The target is an ester cyclase from a Rhodospirillaceae bacterium.

Target sequence: MSDREQNERLMRDLVDVFWNQQRLDSYDDFFTPDFKIHTGTADYSGKSGMCDGFAGPFFEGFPDLRHEVEFLLIDGDWTALRYHGTGTLTGSYEGLQGSGQKLDYHGTVVLELKDGRIAEAWGHSDLADWVAAHR

Starting minibinder sequence: SKFRSIKSLLAAIEIFGKKAKSEETKKELVEYLEELKEEAKKNDKNFKNSEEYKKLKEMIKEYKGSFS

All structures and changes in binding described here are predicted, not measured.

The first candidate carries Ser5→Gln in binder helix 1, and its predicted affinity is essentially unchanged. Serine rests against target Asp126, whereas the longer glutamine touches and hydrogen-bonds to target His106. Binder Ile13 also loses contact with target Phe71. The gains and losses may cancel, and the starting design remains the current lead.

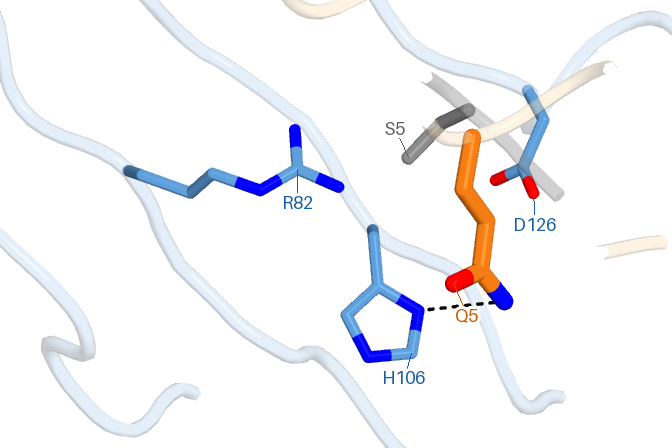
Ser5→Gln beside target Arg82, His106 and Asp126, with the old side chain gray, the new one orange and target residues blue. These views use one predicted model apiece and draw its polar contacts as dashes; the text goes by what most predictions agree on, which may be fewer bonds.

Against the current lead, the helix 1 candidate with Ser8→Ala, Phe16→Tyr and Lys19→Glu loses heavily on predicted affinity. In the lead, Ser8 meets target His124, Lys19 meets target Trp78, and Phe16 lies among target Leu73, Asp75, Trp78, Thr79, Ala80 and Val110. The candidate cannot be placed reliably on the target. A tyrosine hydroxyl may suit that largely nonpolar patch poorly, but the three effects cannot be separated.

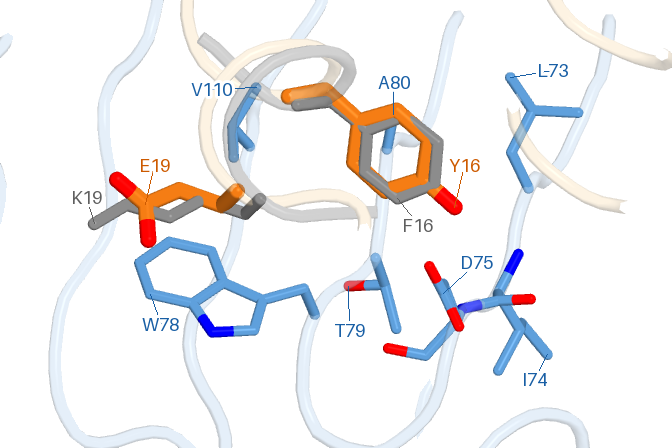
Phe16→Tyr and Lys19→Glu, with target residues including Leu73, Trp78 and Val110.

The modeled complex suggests that Lys21→Met in the binder's loop, together with Glu28→Asn in helix 2, loosens binding. Neutral asparagine gives up the salt bridge to target Arg4 and the packing against target Leu73. Binder residues 21 and 22 each lose a hydrogen bond to target Asp75. Either set of losses could account for the decline.

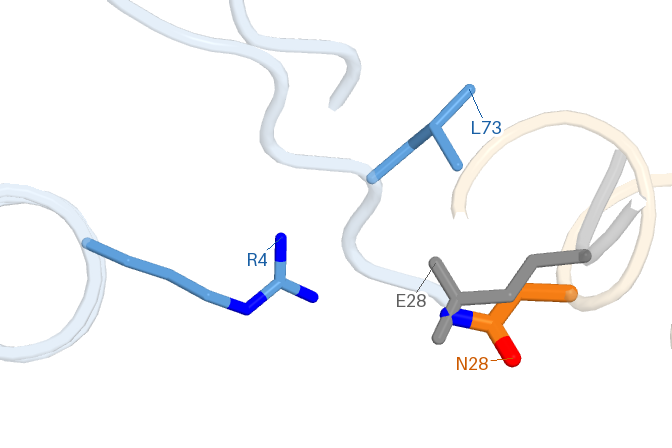
Glu28→Asn near target Arg4 and Leu73.

In terms of predicted binding, Ser5→Leu with Phe16→Gln is a large step backward from the current lead. No dependable binding arrangement emerges. Since position 5 has already tolerated losing its contact with target Asp126, the likelier cause is a polar amide replacing the ring that lies against target Leu73, Trp78 and Val110.

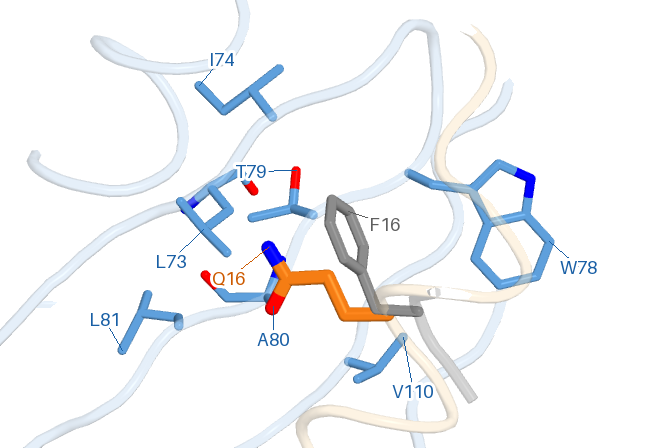
Phe16→Gln, overlaid on the earlier design's pose, near target Leu73, Trp78, Ala80 and Val110.

The computed effect of Ile15→Trp and Lys21→Arg on binding is negligible. On helix 1, tryptophan covers target Val110 and Trp122 as isoleucine does, although neighboring binder Phe16 loses some packing. Arginine keeps the hydrogen bond to target Asp75, which comes from the binder backbone. The extra bulk appears to add nothing, and neither replacement is kept.

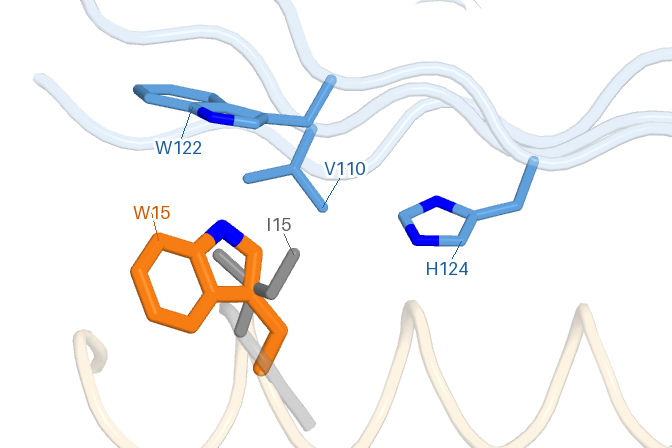
Ile15→Trp with target Val110, Trp122 and His124.

After Phe16→Thr alone, predicted affinity for the target is sharply reduced. The binder again has no well-defined placement. Threonine is small, polar and branched near the backbone, so it probably cannot cover the strand surface around target Leu73, Trp78 and Ala80. This single replacement supports the inference that losing Phe16 also hurts the earlier combinations.

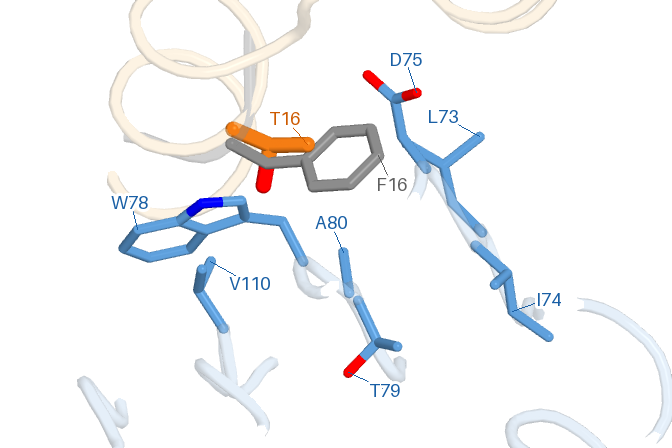
Phe16→Thr amid target Leu73, Trp78, Thr79, Ala80 and Val110.

Compared with the current lead, the candidate with Leu9→Lys in helix 1 and Glu24→Asp in helix 2 loses on predicted affinity. Leucine sits against target Phe71, Arg82 and Thr108. Lysine retains only Arg82 and brings a positive charge close to it. Repulsion and lost packing are plausible causes, since binder Glu24 only grazes target Arg4 before being shortened.

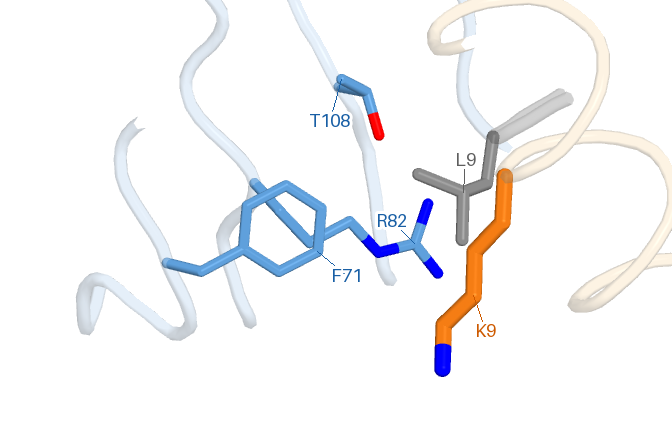
Leu9→Lys beside target Phe71, Arg82 and Thr108.

Modeling suggests that Leu9→Pro, Ala11→Arg and Lys19→Tyr, all in helix 1, together loosen binding greatly. Arg11 gains a hydrogen bond to target His124 and Tyr19 stays against target Trp78, but Pro9 keeps almost none of leucine's packing. Proline also lacks the amide hydrogen that a helix needs, making it the most likely cause.

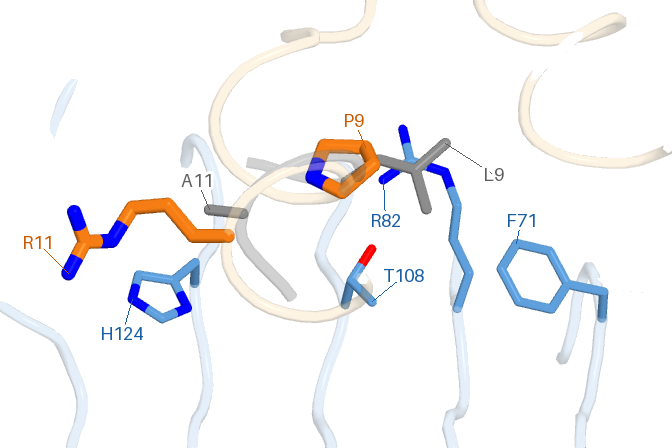
Leu9→Pro and Ala11→Arg with target Phe71, Arg82, Thr108 and His124.

For predicted binding, Tyr32→Val in helix 2 is an improvement over the current lead. Both side chains rest on target Phe71, so the contacts do not explain the gain. A compact nonpolar group may simply fit beside that ring more easily than a bulky phenol. This candidate becomes the current lead.

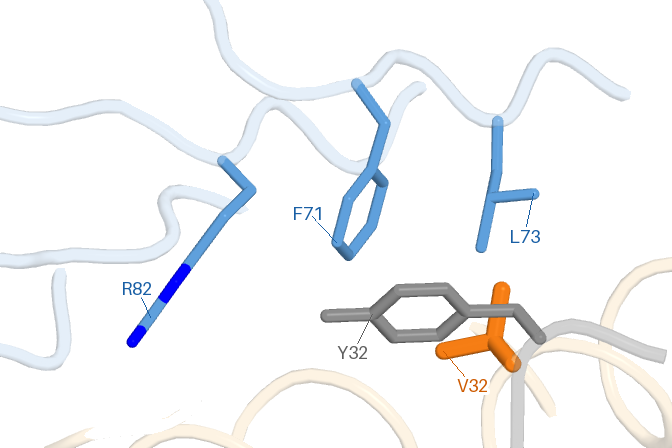
Tyr32→Val near target Phe71, Leu73 and Arg82.

Together, Ala12→Ser and Lys19→His in helix 1 have no appreciable computed effect on binding. Alanine touches target Thr108 and His124, and serine adds hydrogen bonds to His124 and the Thr108 backbone. Histidine preserves the contact with target Trp78. The new bonds may only repay the cost of removing water from the hydroxyl, and the pair is not adopted.

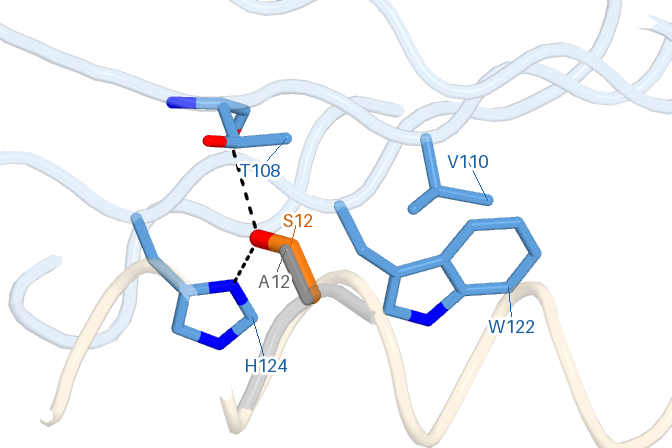
Ala12→Ser with target Thr108, Val110, Trp122 and His124.

Predicted affinity after Lys19→His alone is about the same, and the current lead stands. Either side chain lies against target Trp78, suggesting that this contact needs neither lysine's length nor its full positive charge.

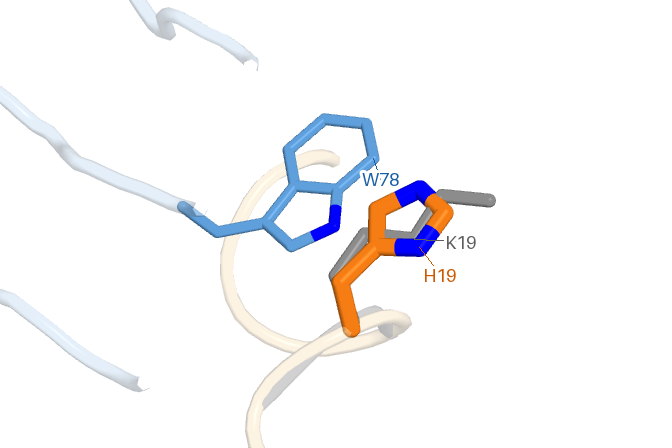
Lys19→His beside target Trp78.

Against the current lead, the candidate with Ala12→Val and Glu28→Trp loses by a wide margin on predicted affinity. Valine exchanges target Thr108 and His124 for Val110, Trp122 and Gly123, while binder Ile15 loses its contact with Val110. Tryptophan lies on target Phe71 and Leu73 but forfeits the salt bridge to target Arg4. Crowding under helix 1, the missing charge, or both may be responsible.

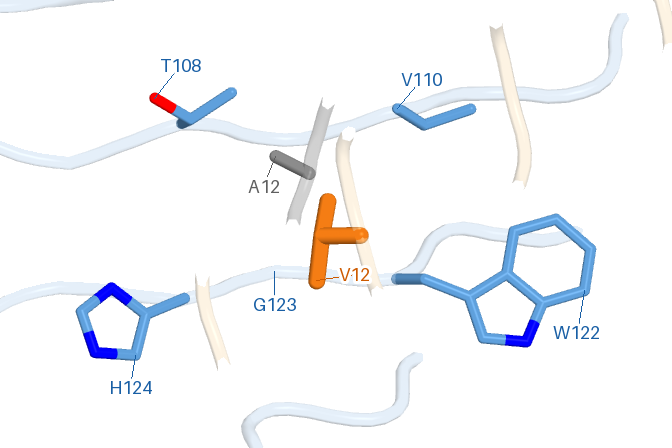
Ala12→Val among target Thr108, Val110, Trp122, Gly123 and His124.

The modeled complex suggests that the binder replacements Ser1→Ile, Arg4→Gly and Ala20→Val leave binding much as it is. Positions 1 and 4, at the binder's N-terminal end, make little or no contact before or after. In the loop, valine has less contact with target Asp75 than alanine does. Binder Glu24 gains a salt bridge to target Arg4 without evident net benefit, and the current lead is retained.

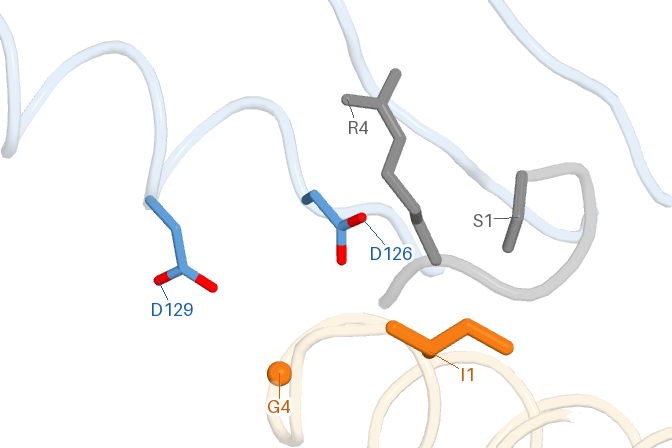
Arg4→Gly and Ser1→Ile near target Asp126 and Asp129, with the old binder overlaid on the new pose.

In predicted binding, the combination of Phe3→Tyr, Arg4→Gly and Ala12→Ser improves on the current lead. Ser12 again hydrogen-bonds to target His124 and the Thr108 backbone. Binder residue 3 has no lasting contact in either form, and Gly4 only brushes target Asp126 and Asp129. Because Ser12 and Gly4 each appear in an earlier tie and Tyr3 is not tested alone, no single replacement can be credited. All three are carried forward.

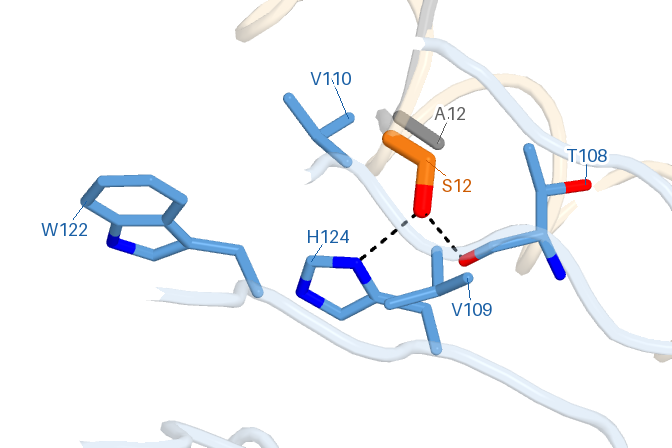
Ala12→Ser beside target Thr108, Val109, Val110, Trp122 and His124.

The computed effect of Ser8→Gln on binding is unfavorable. Serine fits against target His124 and Ser125, whereas glutamine makes only glancing contacts there, and binder Ile15 loses its packing with target Trp122. This part of helix 1 probably approaches the target too closely for a long side chain.

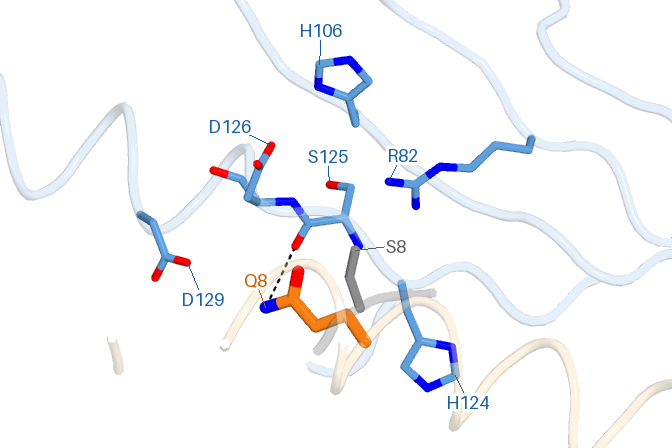
Ser8→Gln with target residues including His124, Ser125, Asp126 and Asp129.

After Gly4→Ala, Ser5→Tyr and Ser12→Tyr, expected affinity is greatly reduced. Ala4 makes no stable contact, and Tyr5 loses the hydrogen bonds that Ser5 makes to target Arg82 and Asp126 in the current lead. Tyr12 spreads onto target Val110, Trp122 and Gly123, trading serine's hydrogen bonds for one to the Gly123 backbone. Binder Ser8, Ala11 and Ile15 all lose contacts, suggesting that the added bulk disturbs the seating of helix 1.

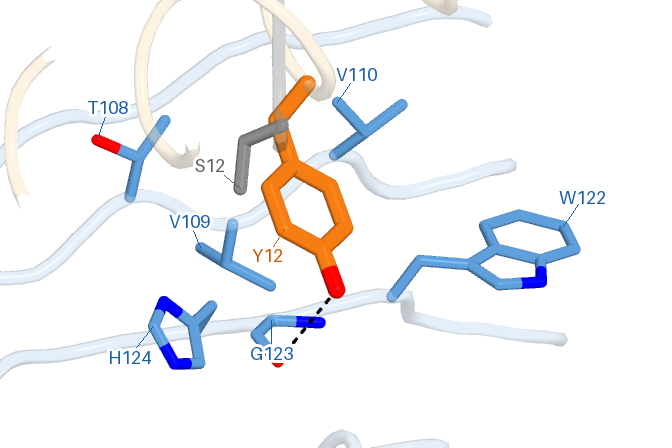
Ser12→Tyr among target Thr108, Val110, Trp122, Gly123 and His124.

Relative to the current lead, the candidate with Ser5→Asp and Ala11→Asp loses on predicted affinity. Asp5 forms a salt bridge with target Arg82 but also lies near the negative charge of target Asp126. Asp11 touches target His124, as alanine does. Repulsion, or the cost of partly burying two carboxylates, may outweigh the new ion pair.

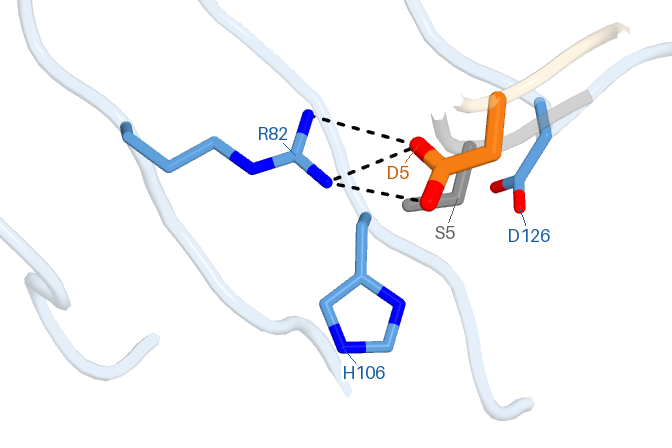
Ser5→Asp near target Arg82, His106 and Asp126.

The model suggests that Ala20→Val in the loop, with Lys41→Leu in helix 2, tightens binding. The contacts do not explain this: valine only skims target Asp75, which alanine packs against, and binder residue 41 makes no persistent contact in either form. An effect on the binder's own fold is possible. Val20 also appears in an earlier tie, but Leu41 is not tested alone. Both enter the current lead.

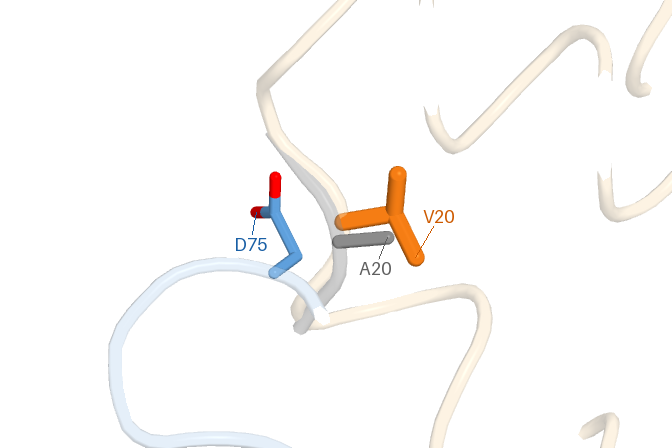
Ala20→Val beside target Asp75.

In terms of predicted binding, Glu28→Asp is neither a gain nor a loss, and it is not adopted. The shorter side chain loses the salt bridge to target Arg4 and scarcely reaches target Leu73. That bridge therefore seems dispensable. The earlier declines involving position 28 may instead reflect the loss of negative charge or the accompanying replacements.

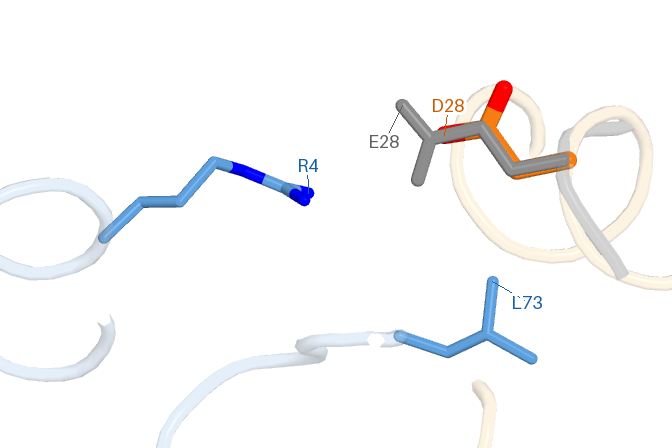
Glu28→Asp with target Arg4 and Leu73.

The best design overall carries Phe3→Tyr, Arg4→Gly, Ala12→Ser, Ala20→Val, Tyr32→Val and Lys41→Leu. It is predicted to bind far better than the starting design, and its interface is modeled with confidence.

Final sequence: SKYGSIKSLLASIEIFGKKVKSEETKKELVEVLEELKEEALKNDKNFKNSEEYKKLKEMIKEYKGSFS

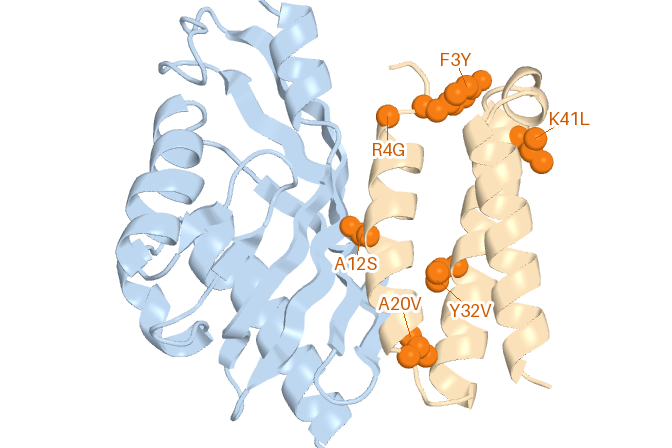
The whole final complex, with the target pale blue, the binder pale orange and side chains that differ from the start as orange spheres.

For this target, the predictions favor a helix laid closely across the strands, with nonpolar side chains flanking small ones. Binder Phe16, against target Leu73, Trp78, Ala80 and Val110, is the clearest requirement, as every candidate lacking it fares far worse. Binder Leu9 covers target Phe71 and Arg82, and a hydrophobic residue at position 15 covers target Val110 and Trp122. Near target Thr108 and His124, small residues are favored: serine at binder position 8, and serine or alanine at 12. Binder Ser5 offers target Arg82 an uncharged hydrogen-bonding partner, while position 19 accepts lysine or histidine against target Trp78.

Beyond that helix, the favored design holds target Asp75 through hydrogen bonds from the binder's Lys21 backbone, Ser22 and Thr25. Binder Leu29 and a compact Val32 cover target Leu73 and Phe71, and either acidic residue serves at position 28. The predictions argue against bulk at binder positions 8 and 12, positive charge or proline at 9, and paired acids at 5 and 11, although most of these cautions rest on combined replacements. Positions with little target contact also merit attention, since they feature in two of the three predicted gains.